Mutations in an antibody Fv against a YciI family protein from Corynebacterium

Target sequence: MTHYLLAIYHDPGVQASQSAYSSEEDMQAAFARVNAFNDELKAEGNWVYACGLTAPEDAQQVTPTGELVAGPAVAGSKQLGGFWVIDAADMEAAVVVAKRGAKACGQPVEVRPMQ

Starting Fv, with each chain numbered sequentially: VH: EVQLQQSGAELVKPGASVKLSCKASGYFFTYFEMHWVKQRPGRGLEWIGRILIGNGLVKYNLKFKSKATLTVDKPSSTAYMQLSSLTSEDSAVYYCARYFSRWYSLLDYWGQGTTLTVSS VL: QAVVTQESALTTSPGETVTLTCRSSTGAVDEYNYANWVQEKPRHLFTGLIGGTSNRSPGVPARFSGSLIGNKAALTITGAQTEDEAIYFCALRYGPDWVFGGGTKLTVL

A model of the two together, with the target as the first chain:
């Protein structure tokens, strides 16, 4: 079994709220779909770990000399918003899982093999 | 639908502690942050801190770090703020407010406020 | 410590366009300050209107808009209505911390 990262990225610094959800009800329905997908992963044995991240402004960078710099490492680009780590037999199997994840969260999902 | 129901008004003596509550309903509690805000007449709003509901991690405004303690009980969907060593400067209305950073980054729903009066 | 400054009071009339501003003592306000605009109506009724500078919450009337203007965050009410009479607070994020402005009392006559 190989681990695969399923990653979600958001627009830089500011999320466009109008295009993501049309109402509180739609947002909560999306969370319900993600919760159901997570439960399916656990039941199928694909689950390793998952979490959402706070906003990029909570980030701190640590330089090789130990200095702290506020904010995300890459400004002005899409920022990592959340991820899953899954077990899958191969990339084709991981992509099948990722299609379900993308449908559940309503956002593109990047699939990367982990070493 | 979304509601933040705060505990009732408190009248307490200097030096005491108080624990204020904020019960959330109508949404998936653990996906959000809970923020706490102080309001005194003529002094505007002061941000006290926030708790990440999913993991319990807290960030305090430095001014309140030794005054306030933020906790959460996930099964009851209730956030708490304890205020210690109360003085007259702590007399205020305290609010909880919901925040979701991954969408429109807004303190969107607020509780009705809890009035705290500290007097001898 | 950052200071966030707002007009203390503004007066407008029904149908007029009014702009409230939010200034940072540390420099120009940008998208990483995640400007929030919150309305307080009588009896401590608080409602979030705009977050992340320009993102209107569902259910907030379209006449409310947020932007960055002249190094400040701005809340614009296009076609003010009598029910818009309220106190408007802005909040700016500085890293993990939030700082509120003093609030603007908007009168609609």
């Amino acid at each position: 079994m190989t681990h695969y990262l399923l990653a979600i990225y958001h627009d830089p610094g500011v999320q466009a709220s109008q295009s993501a959800y049309s109402s509180e009800e739609d947002m909560q329905a999306a969370f319900a779909r993600v919760n159901a997908f997570n439960d399916e992963l656990k039941a199928e044995g694909n689950w390793v770990y998952a979490c959402g991240l706070t906003a990029p402004e909570d980030a701190q960078q640590v330089t090789p000399t130990g200095e702290l710099v506020a904010g995300p490492a890459v400004a002005g680009s899409k920022q990592l918003g959340g991820f899953w780590v899954i077990d899958a037999a191969d990339m084709e199997a991981a992509v099948v899982v990722a299609k379900r994840g993308a449908k559940a969260c309503g956002q593109p999902v990047e699939v990367r093999p982990m070493q | 639908e979304v509601q933040l129901q705060q505990s009732g008004a408190e009248l307490v003596k200097p030096g005491a502690s108080v624990k204020l509550s904020c019960k959330a309903s109508g949404y998936f509690f653990t996906y959000f942050e809970m923020h706490w805000v102080k309001q005194r007449p003529g002094r505007g709003l002061e941000w006290i801190g926030r708790i990440l509901i999913g993991n319990g991690l807290v960030k305090y405004n430095l001014k309140f770090k030794s005054k306030a303690t933020l906790t959460v009980d996930k099964p009851s969907s209730t956030a708490y703020m304890q205020l210690s060593s109360l003085t007259s400067e702590d007399s205020a209305v305290y609010y909880c407010a919901r925040y979701f950073s991954r969408w429109y980054s807004l303190l969107d729903y607020w509780g009705q406020g809890t009035t705290l009066t500290v007097s001898s | 410590q950052a200071v966030v400054t707002q007009e203390s009071a503004l007066t407008t009339s029904p149908g007029e366009t009014v702009t409230l501003t939010c200034r940072s003592s540390t420099g120009a306000v940008d998208e990483y300050n995640y400007a929030n605009w919150v309305q307080e109506k009588p009896r401590h009724l608080f409602t979030g209107l705009i977050g992340g500078t320009s993102n209107r919450s569902p259910g907030v009337p379209a006449r409310f808009s947020g932007s960055l203007i002249g190094n400040k965050a701005a809340l614009t009410i296009t076609g003010a209505q009598t029910e818009d009479e309220a106190i408007y607070f802005c909040a700016l994020r500085y890293g993990p911390d939030w700082v509120f402005g003093g609030g603007t009392k908007l009168t609609v006559l």

All structures and binding changes described here were computed, with no laboratory measurement.

1. Light N55V, in CDR-L2, left predicted binding essentially unchanged. The asparagine had only grazed target V14 and S17, and the valine made no consistent contact, so there was apparently little to lose. The starting sequence remained the working design.

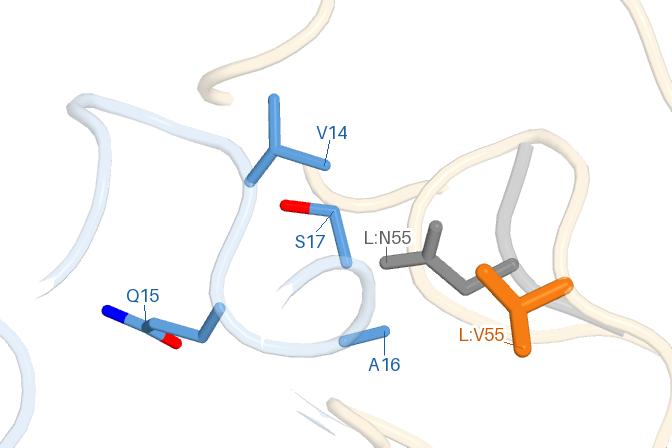
Light N55V near target V14 and S17, with the old side chain in gray, the new one in orange and target residues in blue. Throughout, dashed lines are the polar contacts of just the one model drawn; a bond that most other predictions lack is treated as absent in the text.

2. Heavy S105R, in CDR-H3, improved predicted binding and was carried forward. The serine had no regular partner, whereas the arginine formed a salt bridge with target E57, probably because it supplied both the reach and the positive charge. Light N55 also gained a hydrogen bond to target S17.

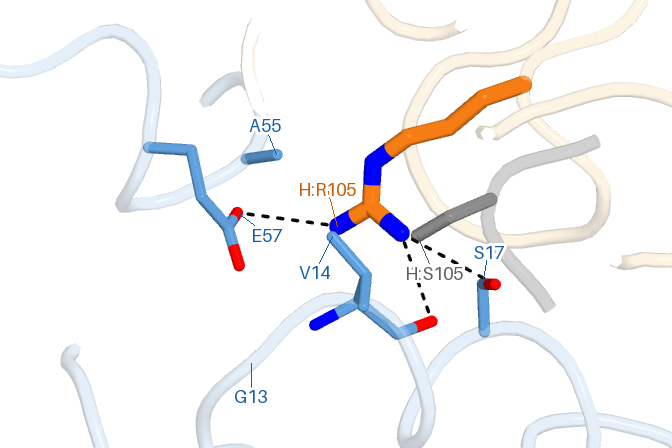
Heavy S105R with target G13, A55 and E57.

3. Heavy F28L, heavy R98H and light R93G together made predicted binding much weaker and were discarded. The model could no longer place the Fv reliably. Heavy F28 had packed against target Q28, F31, A32 and N35, while heavy R98 and light R93 had formed salt bridges with target E24 and D58, respectively. Removing a ring and two positive charges was plausibly costly, but their shares could not be separated.

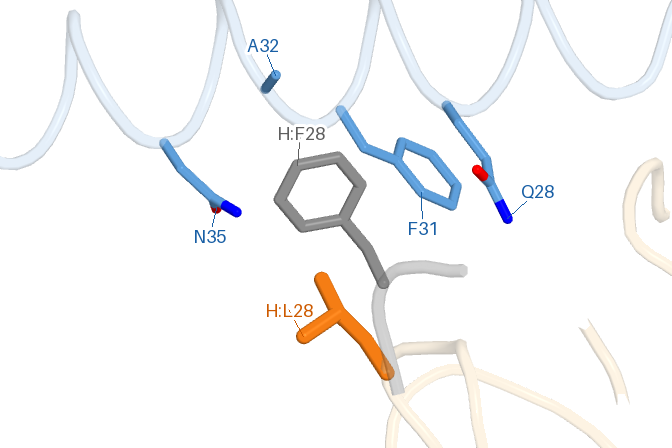
Heavy F28L with target Q28, F31, A32 and N35.

4. Light Y34R, in CDR-L1, made little difference to predicted binding and was not kept. Both side chains lay against target E57, and the arginine added a salt bridge. Elsewhere, heavy Y104 gained packing on target Q18, but heavy W103 and light N55 lost their hydrogen bonds to target S17. These gains and losses may have cancelled.

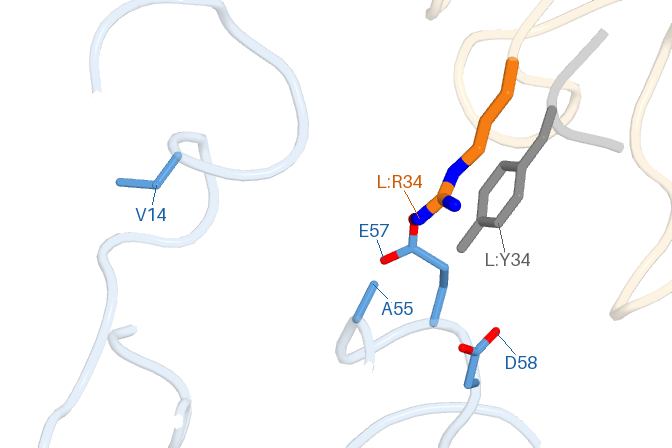
Light Y34R beside target E57 and D58.

5. Heavy F28Y, in CDR-H1, was neutral in the calculation, so the working design stayed as it was. Tyrosine preserved the backbone hydrogen bond to target Q28 and the packing along Q28, F31, A32 and N35. Light E31 picked up a contact with target V14, but the added hydroxyl found no partner, suggesting that either ring suited this helical surface.

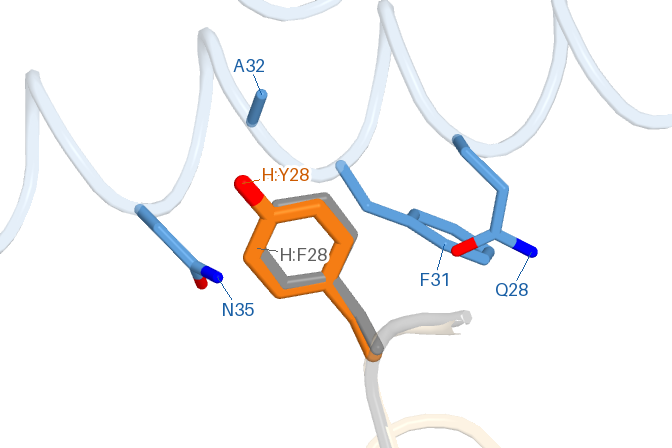
Heavy F28Y against target Q28, F31, A32 and N35.

6. Heavy F28Y, heavy N55S and light Y32R in combination gave stronger predicted binding, and all three entered the working design. Heavy Y28 kept the old contacts except that with target N35, and heavy position 55, in CDR-H2, made no steady contact before or after. Light Y32, in CDR-L1, had packed against target E57, but the arginine did not engage the target. Heavy W103 also lost its backbone hydrogen bond to target S17. The contacts did not explain the gain, and no single mutation could be credited.

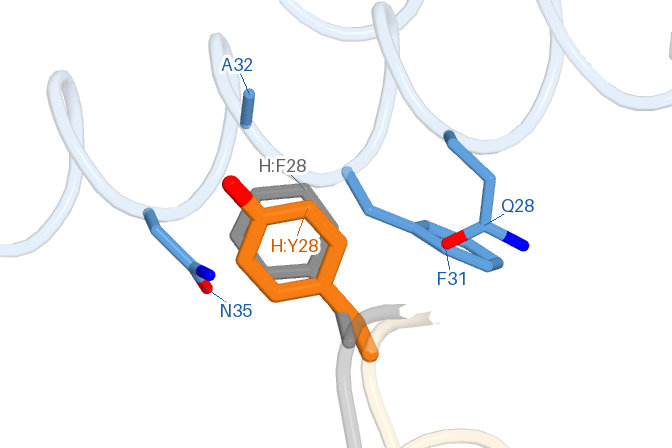
Heavy F28Y, one of this step's mutations, with target Q28, F31, A32 and N35.

7. With heavy L52W, in CDR-H2, the modelled interface improved, and the mutation was retained. Leucine had only brushed target T54, whereas the broad indole packed against it. Heavy R50 gained a salt bridge with target D58 and heavy R102 a hydrogen bond to target Y21, although heavy E33 came close to the like charge of D58. The larger side chain probably filled a gap and helped seat the neighboring loops.

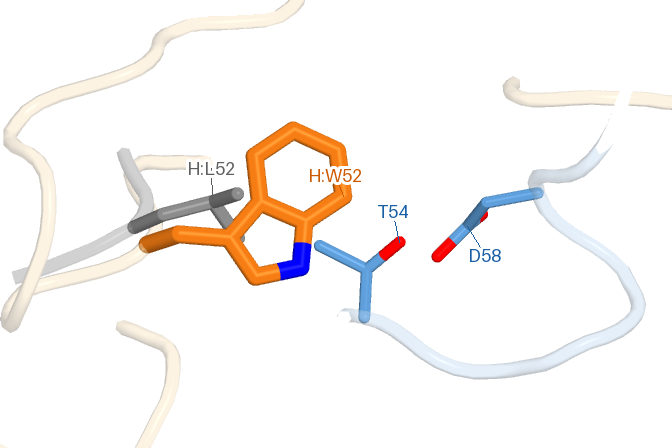
Heavy L52W with target T54 and D58.

8. The heavy-chain combination Y28W, Y31H and R102Y was strongly disfavored by the calculation and was dropped. No dependable binding mode emerged. Heavy Y28 and Y31 had covered the target helix from Q28 to N35, with Y31 hydrogen-bonding to N35. Heavy R102, in CDR-H3, had packed on target H10 and hydrogen-bonded to H10, Y21 and Q107. Tyrosine could hardly reproduce that network, though any of the three mutations may have contributed.

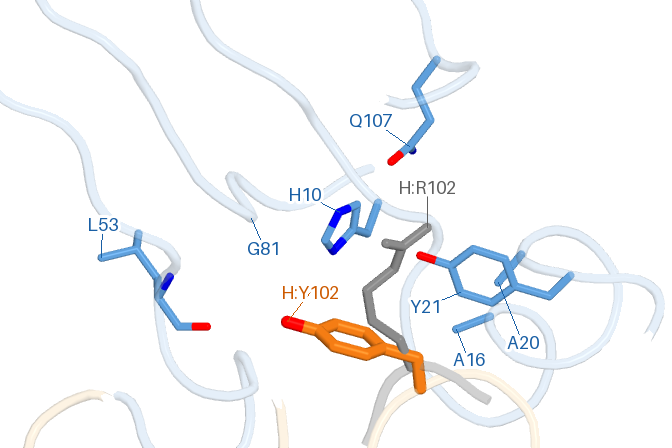
Heavy R102Y, overlaid on the earlier design's pose, with target H10, Y21 and Q107.

9. Heavy Y31W, R98Y and F100E together sharply reduced predicted binding and were not adopted. The position of the Fv again became uncertain. The mutations removed the tyrosine bonded to target N35, the arginine paired with target E24, and the phenylalanine resting on target M27 and F31. A carboxylate would be expected to suit that hydrophobic patch poorly, but its effect was not isolated.

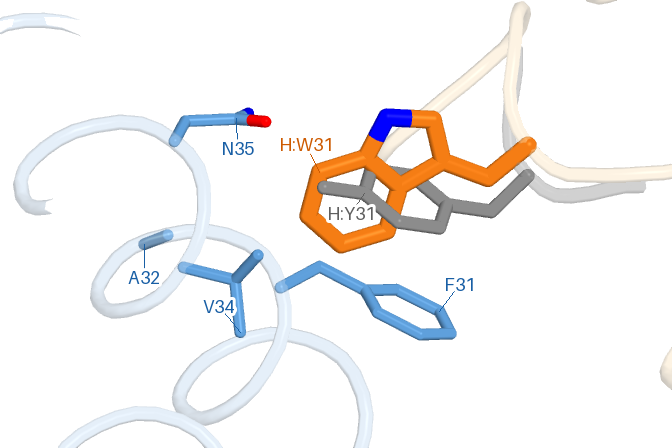
Heavy Y31W, superimposed on the earlier design's pose, with target F31 and N35.

10. Heavy Y27Q, in CDR-H1, made predicted binding far weaker, and the tyrosine stayed. Its ring had packed against target Q28, which the glutamine scarcely reached. The Fv shifted: heavy Y28 lost its backbone hydrogen bond to Q28 and heavy Y31 its packing on target N35. New contacts from heavy Y104 to the target Y21 backbone and from light P58 to target S23 did not compensate. The ring may have held CDR-H1 in register with the helix.

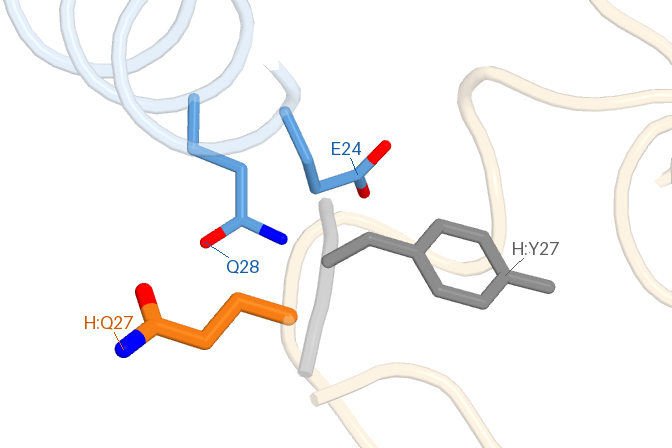
Heavy Y27Q near target E24 and Q28.

11. Heavy Y28I reduced predicted binding and was set aside. Isoleucine kept the backbone hydrogen bond to target Q28 and the packing on F31 and A32, but no longer packed on Q28 itself, and a new contact between heavy W103 and target A20 did not make up for it. A flat ring, whether phenylalanine or tyrosine, seemed to span this surface better than a short branched side chain.

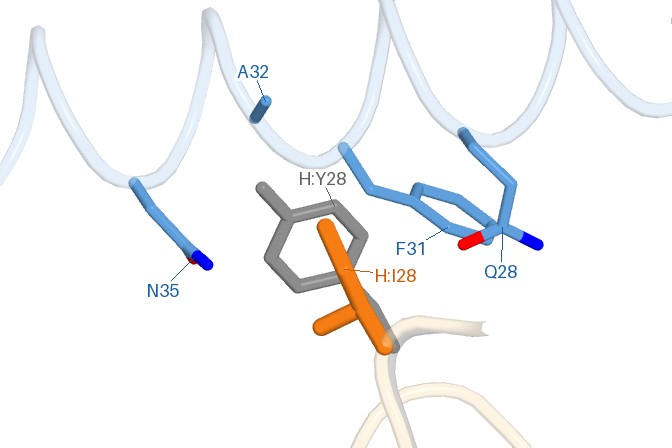
Heavy Y28I with target Q28, F31 and A32.

12. With heavy Y27L, heavy F100G and light G52L, the modelled interface deteriorated markedly, and none was kept. Heavy L27 hardly met target Q28, and glycine gave up the packing of heavy F100 on target M27 and F31. Light L52, in CDR-L2, made a new contact with target G13, and heavy R105 packed on target E57. However, heavy Y28 and R102 lost hydrogen bonds to target Q28 and H10, respectively, and heavy Y31 lost its packing on target N35. The CDR-H1 losses echoed step 10, although the blame could not be apportioned.

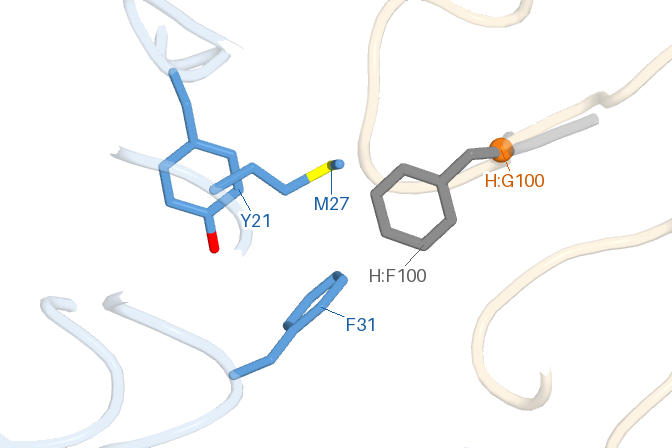
Heavy F100G with target Y21, M27 and F31.

13. Light Y34R, tried on the current working design, was disfavored by the calculation and left out. The tyrosine now hydrogen-bonded to target E57 as well as packing on it, and arginine exchanged that bond for a salt bridge. Heavy R105 and light R93 already paired with E57, so another cation may have added little. Unlike in step 4, there was also a tyrosine hydrogen bond to lose, which may explain the different outcome.

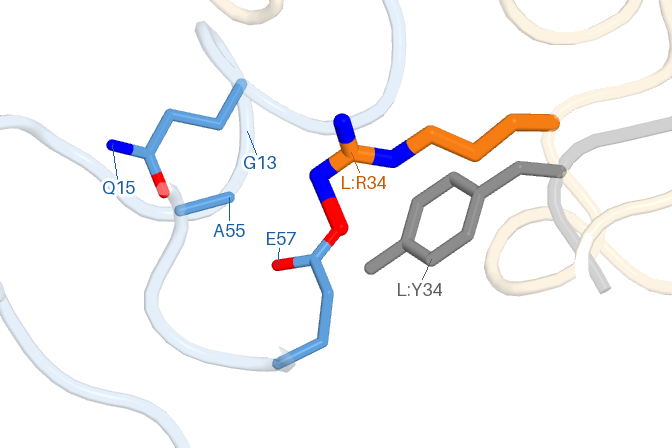
Light Y34R with target G13, A55 and E57.

14. Heavy R105Y weakened predicted binding, so the arginine was retained. It had formed a salt bridge with target E57, packed on G13 and hydrogen-bonded to the G13 backbone; tyrosine only packed on target A16. Heavy W103 and Y104 gained contacts around target A20 and Y21, while heavy F100 lost target M27 and heavy R102 lost its bond to Y21. Together with step 2, this suggested that the site needed positive charge as well as size.

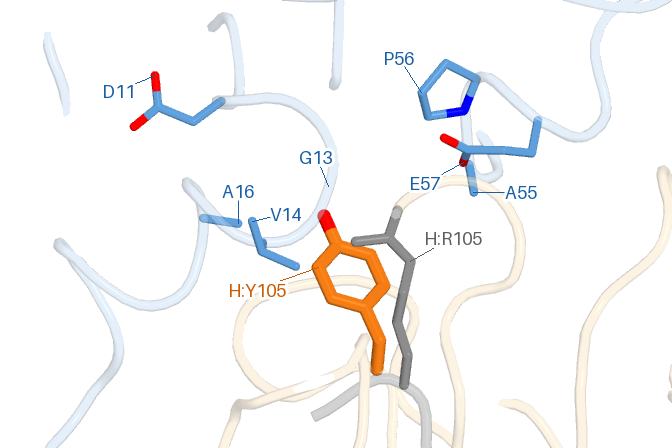
Heavy R105Y with target G13, A16 and E57.

15. Heavy R102W greatly reduced predicted binding and was rejected. No credible complex was obtained. The arginine had bonded to target H10, Y21 and Q107, and a rigid indole with a single hydrogen-bond donor probably could not serve all three.

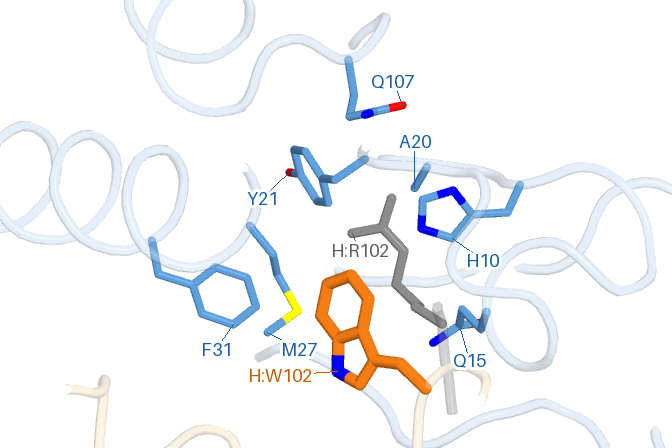
Heavy R102W among target H10, Y21 and Q107.

16. Predicted binding was also far weaker with heavy R98T, at the base of CDR-H3, and the working design stood. The model failed to settle on a pose. Threonine was too short and lacked the charge to replace the salt bridge with target E24, and it may have left E24 facing heavy D108 without a counter-charge. This single mutation suggested that losing R98 could have sufficed for the outcomes of steps 3 and 9.

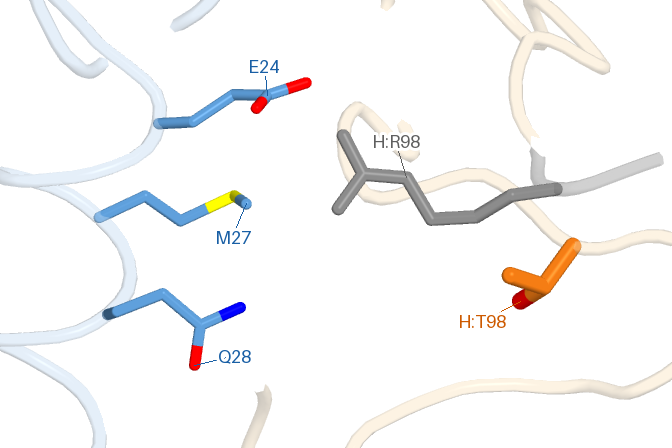
Heavy R98T with target E24, M27 and Q28.

17. Heavy R102L was strongly disfavored by the calculation and was not carried forward. Leucine still packed on target H10 but made none of the hydrogen bonds to H10, Y21 and Q107. Since a smaller side chain fared badly just as tryptophan had, the missing polar network was a likelier cause than crowding alone.

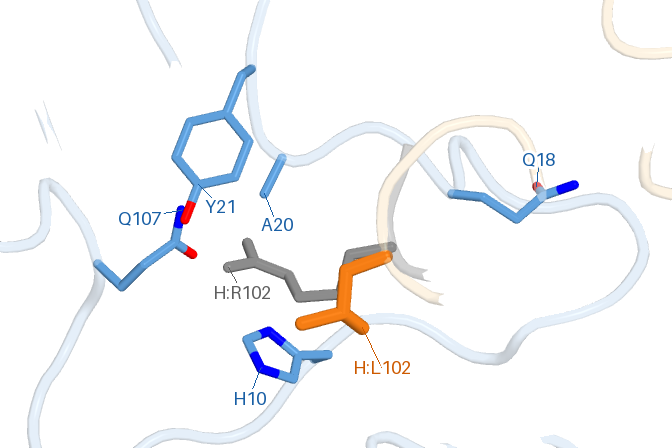
Heavy R102L with target H10, Y21 and Q107.

The best design overall was the one reached in step 7, carrying heavy F28Y, L52W, N55S and S105R and light Y32R. Its interface was modelled with confidence, and its predicted binding was far stronger than that of the starting Fv.

Final sequence: VH: EVQLQQSGAELVKPGASVKLSCKASGYYFTYFEMHWVKQRPGRGLEWIGRIWIGSGLVKYNLKFKSKATLTVDKPSSTAYMQLSSLTSEDSAVYYCARYFSRWYRLLDYWGQGTTLTVSS VL: QAVVTQESALTTSPGETVTLTCRSSTGAVDERNYANWVQEKPRHLFTGLIGGTSNRSPGVPARFSGSLIGNKAALTITGAQTEDEAIYFCALRYGPDWVFGGGTKLTVL

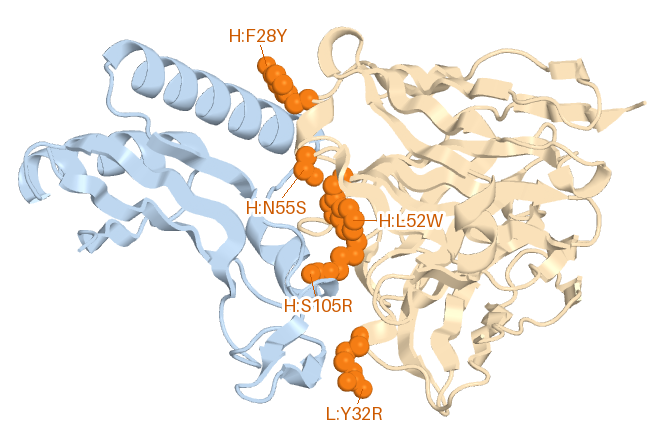
The final complex, with the target in pale blue, the Fv in pale orange and side chains that differ from the start as orange spheres.

For this target, the predictions favored aromatic rings along the helical face from M27 to N35: tyrosine at heavy 27 and phenylalanine or tyrosine at heavy 28. Heavy Y31, F32, F100 and W103 also covered this face, though none was tested alone. Tryptophan was preferred to leucine at heavy 52, against target T54.

The calculations also favored arginine at three positions: heavy 98 for target E24, heavy 102 for target H10, Y21 and Q107, and heavy 105 for target E57 and the G13 backbone. Heavy R50 and light R93 supplied further salt bridges to the acidic E57 and D58 patch, where light 34 was best left as a hydrogen-bonding tyrosine. The changes to avoid, by these predictions, were replacing those three arginines with neutral side chains, trading the rings at heavy 27 and 28 for nonaromatic ones, and adding more positive charge at light 34 once E57 was already paired.